# Designing a minibinder against CutC

The target is CutC, a bacterial protein of family PF03932.

Target sequence: MLLEVIATTVGDAIMAERGGADRIELITGISEGGLTPSLALIEKVREAVSIPVRVMVRPHARSFQYDEEDIETMRRDIVHIGSVGGLDLVMGMLRHDGTVDEENLKILLDAANGIKVTFHRAFDEVRNQAEALDVLSQYPEITDILTSGGCKTAPEGADQLAKLVRLTAGQSISILAGAGLTEQGLESFLRQSGVSRVHFGSAVRQDGDPLKPINPEYLQHIRTIINEWKR

The starting design is a helical minibinder of 84 residues: MKLPLPMSPDDLEWYVGQARKQAEVAEENGYDYPAARDLVEFLAFVKEEFGLSDEQFEAFKAAVAEEMPSFLEVFRRAEERVAR

Predicted starting complex, target first:
């Protein structure tokens, strides 16, 4: 079971590692759903922790349709992140018709030059998740799809998540469940959905507030639940 | 006879929902140029993609307004922002 945690600062990254996270998603602008962090923050986080870090590449929060200037901005961010070394990426882009923007995906994956990618919650805005999964599974660089099953929260989407898990059986791509996960009902959610990777945001922060610090004790408790659930 | 839209029921539902979401973003961002432009361009995409006449385009916008009563005012403000 892989445990990924959202970090927005160097301190968040250190607390996530201390609390038992397996991987970090590094963002800025958590109230916007996560945007590309500054290169300085990226460098400092890379230096501060030894667990894998995946960096958001998302230039704005208005939509997941990107024009040529957006794509060039993202491409340059990818090149800069790649030159730091030892980092992976998070991205996602759609066409107006609700399909994966495969043309721009190819452009950005080429710039990533073999770096691993999470396709983020743009996946929850596609018109057909099974068809989008088929497209994304053609790209070995994409190791994860972060999704709530197309619902506001992952618990609400647990049945769709279970379907996606079955569709990924025997493939290199994995479902990463995220949005609204908390310790409450976590074991029931894991049983219903069958996911092997989970992504936490506000539930591991003080008062469940996305703008407050990560509490490593909350995260340690979630780690314990996950470890015992294997049984 | 009812003026038909050259859109399947599934297409109509999908694009009405997307137009509403784009309009909500434009309103939430105070009609700043990027958000206003995105809404105007999305509606233009729908009109072009389905070959809507001007009358059919007004019918499409009316369908969005059924789900979002403020839509026509929001779209008008977005158009004005883009034109300036």
């Amino acid at each position: 079971m892989l445990l990924e945690v959202i970090a927005t600062t160097v301190g968040d990254a250190i607390m996530a590692e201390r609390g038992g996270a397996d991987r970090i998603e590094l963002i800025t602008g958590i109230s916007e759903g996560g945007l590309t962090p500054s290169l300085a923050l990226i460098e400092k986080v890379r230096e501060a922790v030894s667990i894998p870090v995946r960096v958001m590449v998302r230039p704005h929060a208005r939509s997941f349709q990107y024009d040529e200037e957006d794509i060039e901005t993202m491409r340059r961010d990818i090149v800069h992140i790649g030159s730091v070394g030892g980092l992976d990426l998070v991205m996602g882009m759609l066409r107006h018709d609700g399909t994966v923007d495969e043309e721009n995906l190819k452009i950005l994956l080429d710039a990533a030059n073999g770096i691993k990618v999470t396709f983020h919650r743009a996946f929850d805005e596609v018109r057909n998740q099974a068809e989008a999964l088929d497209v994304l599974s053609q790209y070995p660089e994409i190791t994860d799809i972060l999704t709530s099953g197309g619902c506001k929260t992952a618990p609400e989407g647990a049945d769709q998540l279970a379907k996606l898990v079955r569709l990924t059986a025997g493939q290199s791509i994995s479902i990463l469940a995220g949005a609204g996960l908390t310790e409450q009902g976590l074991e029931s959610f894991l049983r219903q959905s069958g996911v092997s990777r989970v992504h936490f945001g506000s539930a591991v922060r003080q008062d469940g507030d996305p703008l407050k610090p990560i509490n490593p004790e909350y995260l340690q408790h979630i780690r314990t639940i996950i470890n015992e659930w294997k049984r | 006879m009812k003026l038909p839209l050259p859109m399947s029921p599934d297409d109509l539902e999908w694009y009405v929902g997307q137009a509403r979401k784009q309009a909500e973003v434009a309103e939430e961002n105070g009609y700043d140029y990027p958000a206003a432009r995105d809404l105007v361009e999305f509606l233009a995409f729908v009109k072009e993609e389905f070959g809507l006449s001007d009358e059919q385009f007004e019918a499409f916008k009316a369908a969005v307004a059924e789900e979002m009563p403020s839509f026509l005012e929001v779209f008008r403000r977005a158009e004005e922002r883009v034109a300036r």

Its first two helices lie against a mostly looped part of the target. On helix 1, Asp11 forms a salt bridge with target Arg127, Trp14 and Tyr15 rest on the target's Asp97 loop, and Val25 lies against target Arg62. On helix 2, Pro34 and Asp38 also meet Arg62, Arg37 pairs with target Asp67, and Phe42 and Phe45 cover target His96.

All structures and binding effects here are computed, not measured in a laboratory. Each mutant is made from, and compared with, the best design so far.

## The loop from His96 to Gly98

What does F42I do on helix 2?

Prediction: Binding is weaker. Phe42 lies against target His96, and with isoleucine the binder has no reliable placement. A branched side chain probably cannot match a flat ring's fit against histidine.

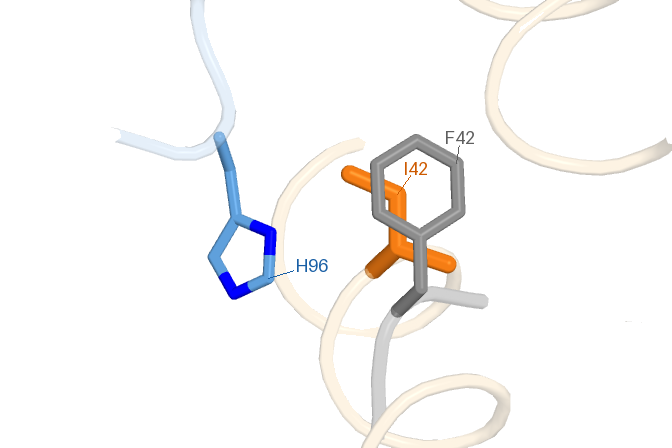
F42I beside target His96, with the old side chain gray, the new one orange and target residues blue. These views use one predicted model apiece and draw its polar contacts as dashes; the description keeps to bonds found in a majority of the models.

How do W14F, P34A and F75A fare together?

Prediction: Binding becomes much stronger, and all three substitutions are carried forward. Phe14 keeps tryptophan's contacts with target Asp97, Gly98 and Arg127, giving up Val126. Ala34 meets target Arg62 as proline did, and position 75 makes no lasting target contact either way. The smaller ring may fit better, or alanine may steady helix 2, but no substitution can be credited alone.

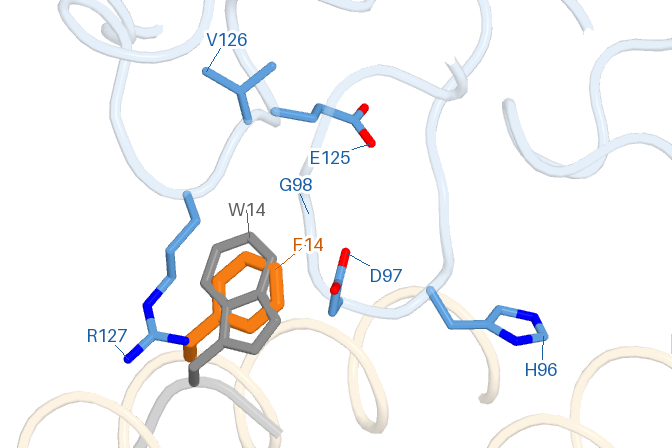
W14F among target residues His96 to Gly98 and Glu125 to Arg127.

## Around Arg127 and Arg62

What follows from combining D10N, D11E and A34I?

Prediction: This mutant binds far more weakly, with no dependable docking. Asp10 loses its charge at the edge of target Arg127, the salt-bridging residue 11 grows longer, and position 34 gains bulk against target Arg62. Any of these could be responsible.

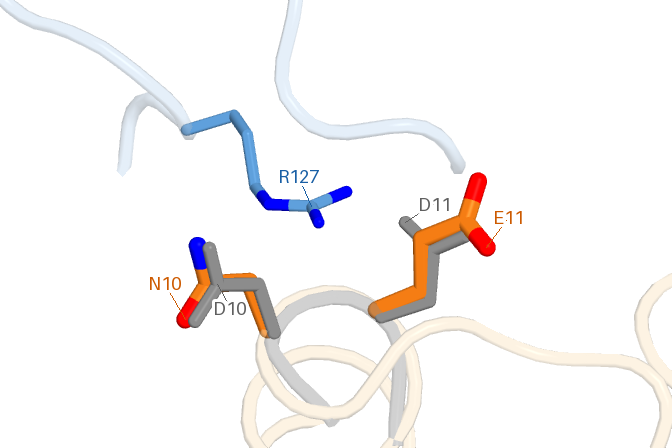
D11E and D10N near target Arg127, overlaid on the earlier design's pose.

Can V25Q be accommodated on helix 1?

Prediction: Binding weakens sharply. Val25 offers target Arg62 a compact, nonpolar surface, whereas the glutamine mutant finds no convincing position. Arginine's hydrocarbon stem may suit valine better than a long, polar neighbour.

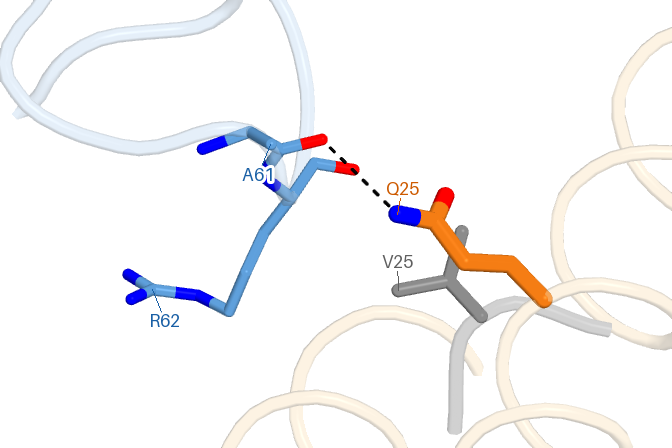
V25Q beside target Ala61 and Arg62.

## Position 14 and the surrounding interface

What happens with F14W, F45R and Q56E?

Prediction: The result is much weaker binding. Trp14 touches the same target residues as Phe14, Arg45 stays against target His96 and adds a hydrogen bond, and position 56 remains out of contact. Elsewhere, Val25 and Ala34 leave target Arg62, and Arg37 loses its bridge to target Asp67. Those losses plausibly outweigh the new bond.

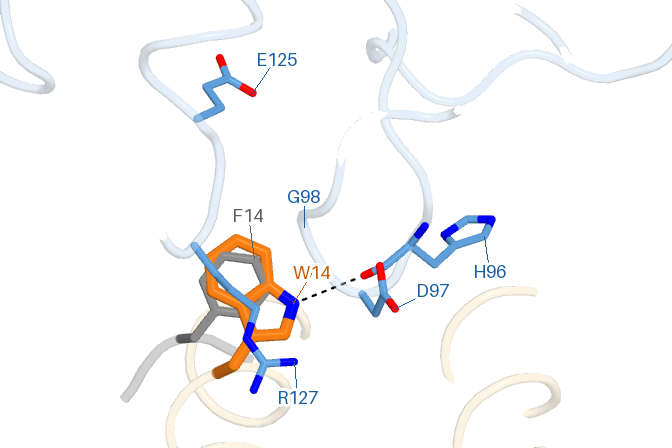
F14W with target His96, Asp97, Gly98, Glu125 and Arg127.

Does D10H alone make a difference?

Prediction: Binding is far weaker, and the complex cannot be placed with confidence. Asp10 only grazes target Arg127, so its contacts do not explain so large an effect. Negative charge near the arginine may matter, since both mutants replacing Asp10 remove it.

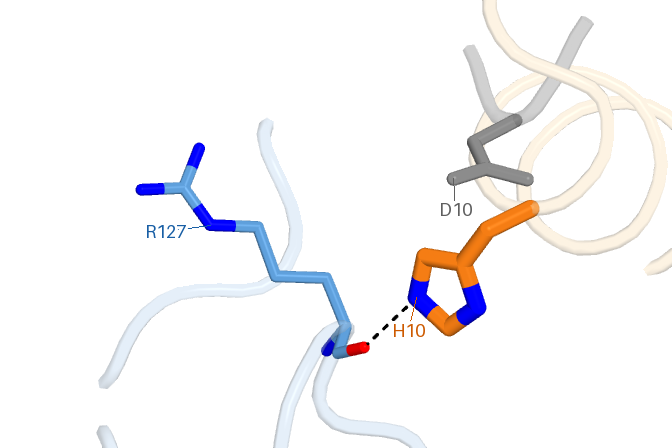
D10H near target Arg127.

How does the binder respond to F14Y, A34H and D38S?

Prediction: It binds much more weakly. Tyr14 trades target Asp97 for Val126 and a hydrogen bond to the Glu125 backbone. His34 hardly reaches target Arg62, and Ser38 cannot keep aspartate's salt bridge to it. Binder Asp32 picks up that arginine, Arg37 moves away from it, and Phe45 reaches Asp97, but these shifts apparently do not compensate.

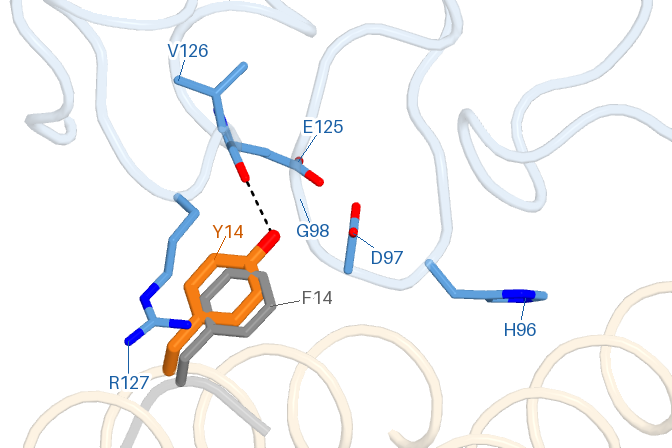
F14Y among target residues His96 to Gly98 and Glu125 to Arg127.

What about F14L, D38L and F45R?

Prediction: A large drop in binding strength follows, leaving the arrangement uncertain. The mutant removes the ring against target Gly98, the acid paired with target Arg62 and a ring on target His96. Their separate costs cannot be distinguished.

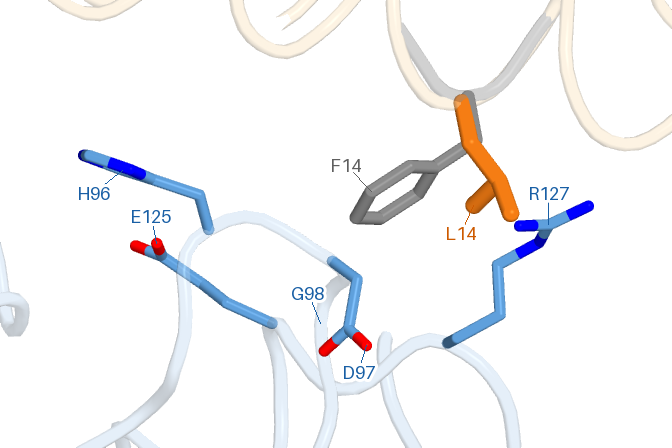
F14L overlaid on the earlier design's pose, near target Asp97, Gly98 and Arg127.

## Opposite Arg127

What does D11Y do?

Prediction: It makes binding far weaker. Tyrosine could in principle stack against an arginine, but it cannot form Asp11's salt bridge with target Arg127, and no credible complex emerges.

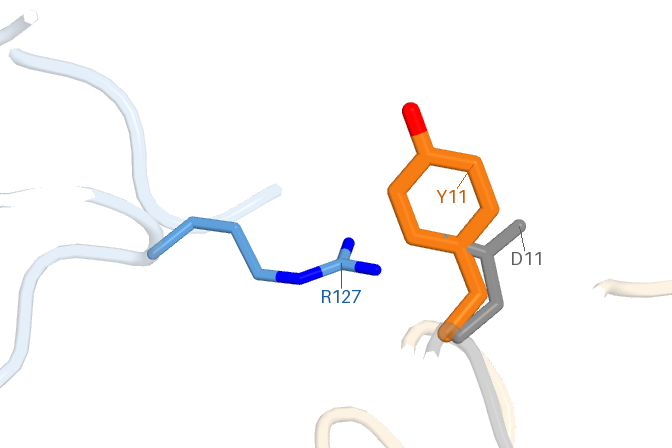
D11Y beside target Arg127, overlaid on the earlier design's pose.

And D11L, which is closer to aspartate in size?

Prediction: Binding is again much weaker, with no settled placement. Leucine roughly keeps aspartate's shape without its charge. Together, these two mutants suggest that target Arg127 needs an acidic partner.

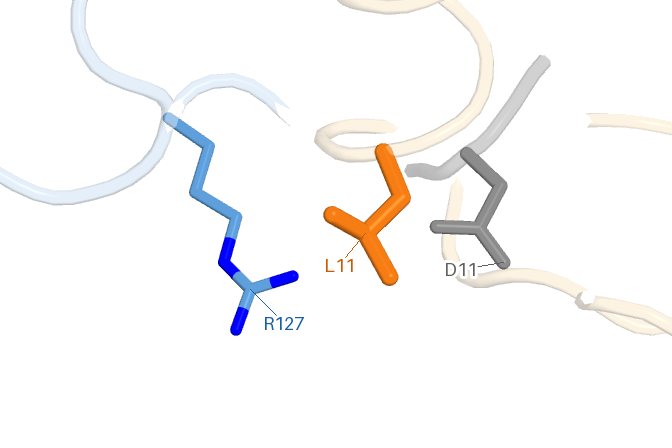
D11L beside target Arg127.

## Along helix 1

What is the effect of Q22F?

Prediction: Binding is stronger, and Phe22 joins the best design so far. Gln22 only brushes target Arg62, Ser63 and Gln65, whereas phenylalanine settles against Ser63. The ring probably fills space that glutamine leaves loosely occupied, even though this loop is polar.

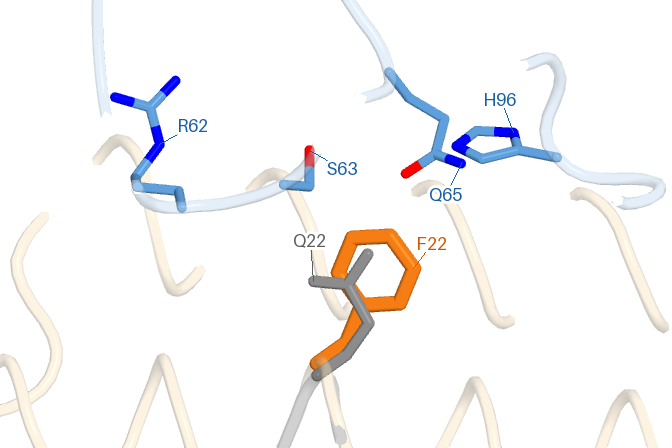
Q22F with target Arg62, Ser63, Gln65 and His96.

Does P9E matter?

Prediction: Binding is essentially unchanged, so Pro9 stays. Neither side chain keeps contact with the target, which fits the lack of effect.

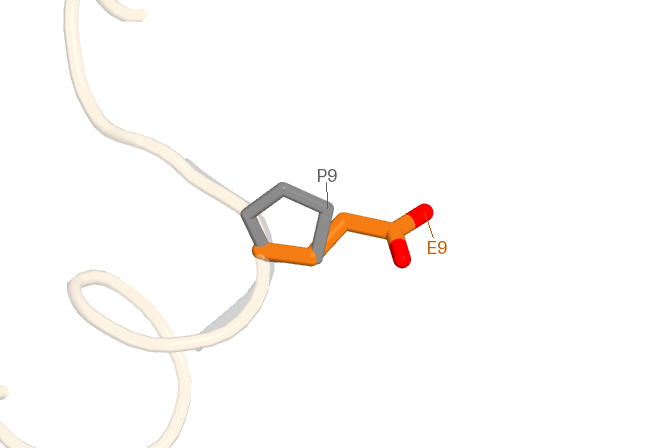
P9E, with no target residue close enough to be drawn.

## Helix 2 against His96

How does F45S fare?

Prediction: The mutant binds far more weakly and has no reliable docking. Phe45 now covers both His96 and Asp97 on the target, and serine is probably too small to replace that surface.

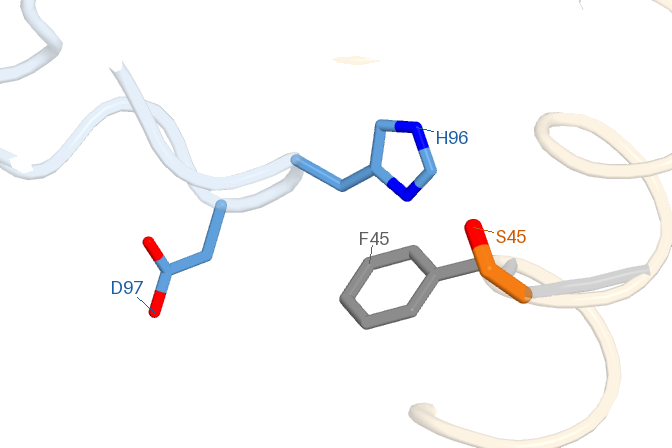
F45S overlaid on the earlier design's pose, beside target His96 and Asp97.

What does F45R do on its own?

Prediction: Binding is weaker, though the loss is smaller than with serine. Arg45 still lies on target His96 but loses Asp97, despite their opposite charges. New contacts, from Phe22 to target Gln65 and a hydrogen bond from binder Glu49 to His96, do not make up the difference. Arginine's length seems to replace only part of the ring's packing.

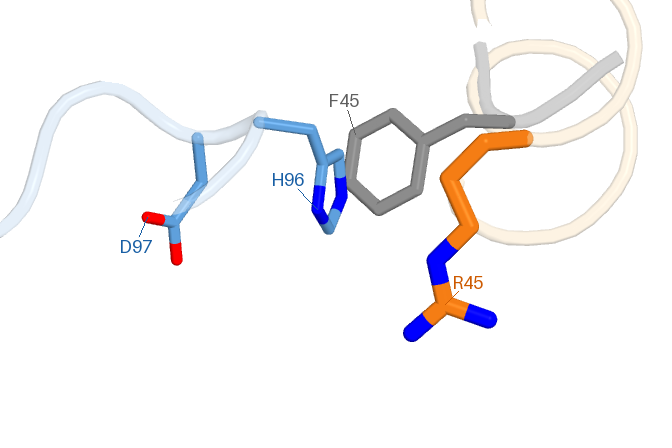
F45R beside target His96 and Asp97.

## The Arg62 loop and the periphery

What comes of K21E, A35F and R37A together?

Prediction: Binding falls steeply, and the binder's position becomes unclear. Lys21 lightly touches target Glu125, so glutamate may be repelled there. Phe35 adds bulk where alanine just reaches target Arg62. Removing Arg37 takes a like charge away from Arg62 but also sacrifices the bridge to target Asp67. No single cause can be assigned.

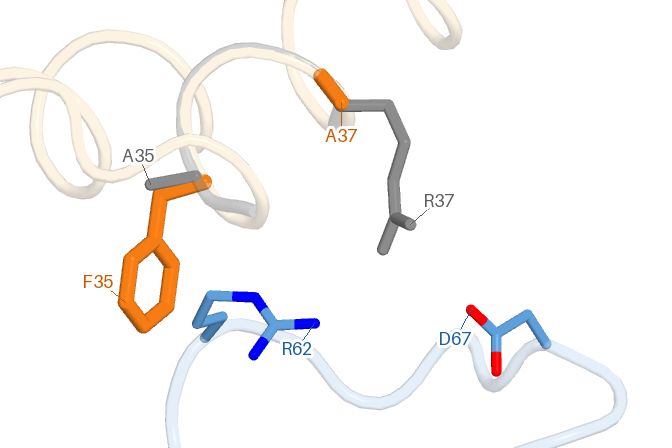
R37A and A35F near target Arg62 and Asp67, overlaid on the earlier design's pose.

Does K2R change anything?

Prediction: Binding stays about the same, and Lys2 is retained. This substitution preserves the charge in a binder loop that has no lasting target contact before or after.

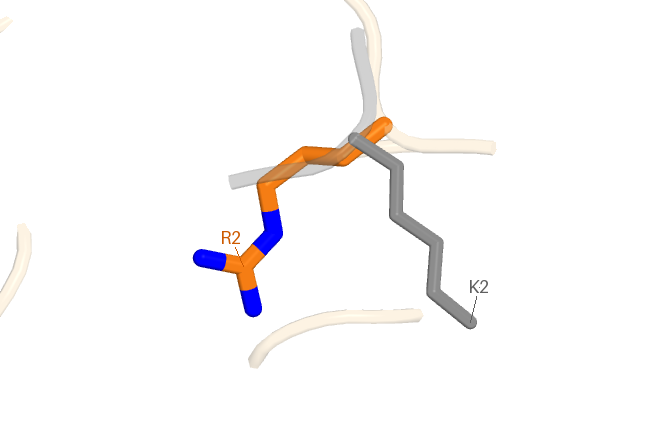
K2R, with no target residue near enough to show.

What does N29E do on helix 1?

Prediction: There is no appreciable change in binding, so it is not adopted. Asn29 skims target Arg62, but glutamate makes no steady contact. An acid near an arginine does not necessarily form a salt bridge.

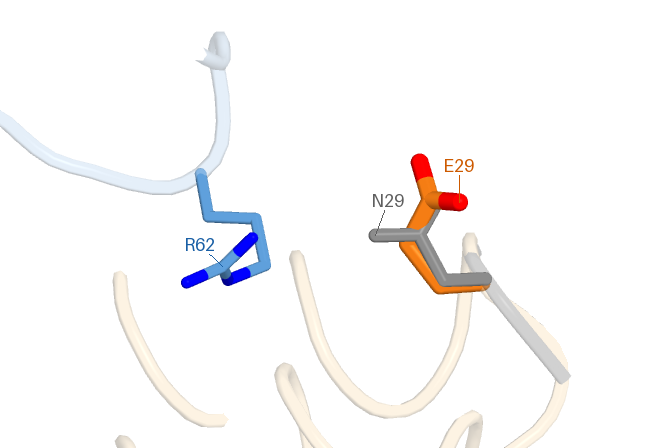
N29E near target Arg62.

What if N29E is joined by G17R and F57L?

Prediction: Binding remains at a similar level, and none of the three is kept. Positions 17 and 57 stay clear of the target. Glu29 approaches the like-charged target Glu32, while Phe22 gains contact with target His96. These changes may be minor or may cancel.

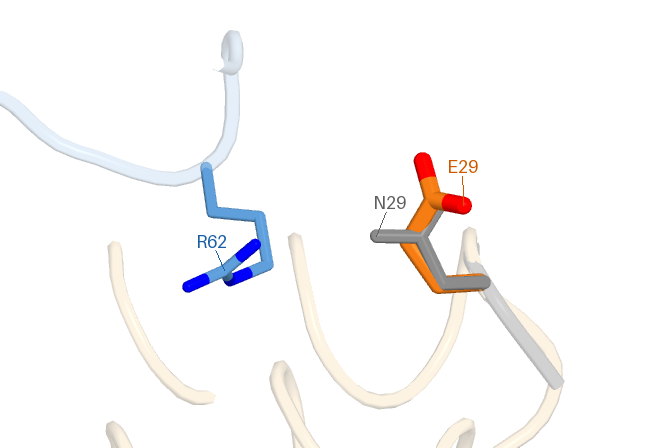
N29E and target Arg62 in the mutant also carrying G17R and F57L.

## What the target wants

The best design overall carries W14F, Q22F, P34A and F75A. It has a confidently modelled interface and is predicted to bind much more strongly than the start.

Final sequence: MKLPLPMSPDDLEFYVGQARKFAEVAEENGYDYAAARDLVEFLAFVKEEFGLSDEQFEAFKAAVAEEMPSFLEVARRAEERVAR

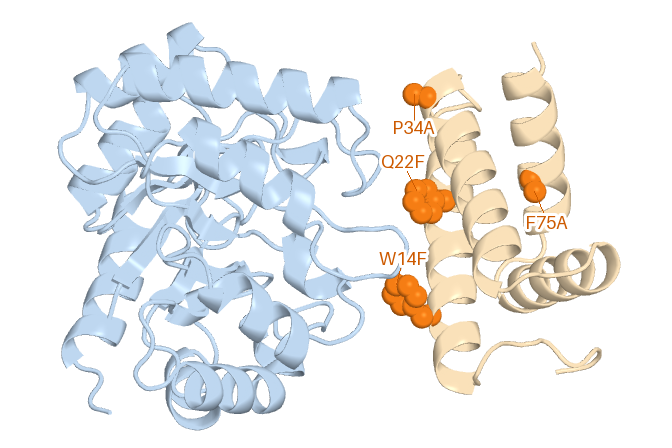
The whole final complex, with the target pale blue, the binder pale orange and side chains that differ from the start as orange spheres.

The predictions favor aromatic rings against the target's loops: Phe42 and Phe45 on His96, Phe22 on Ser63, and Phe14 and Tyr15 on Asp97. Tyr15 is never varied, and the case for Phe14 rests on combined substitutions.

They also favor matched charges. Binder Asp11 pairs with target Arg127, and neighbouring Asp10 is best retained. Asp38 pairs with target Arg62 and Arg37 with target Asp67, although those two are changed only in combinations. Against Arg62, the favored design keeps compact, nonpolar Val25 and Ala34.

The predictions argue against removing the acids near Arg127, replacing the rings over His96, or placing glutamine at position 25. Bulk at positions 34 and 35 is suspect but not tested alone, while the substitutions tried at positions 2, 9 and 29 make little predicted difference.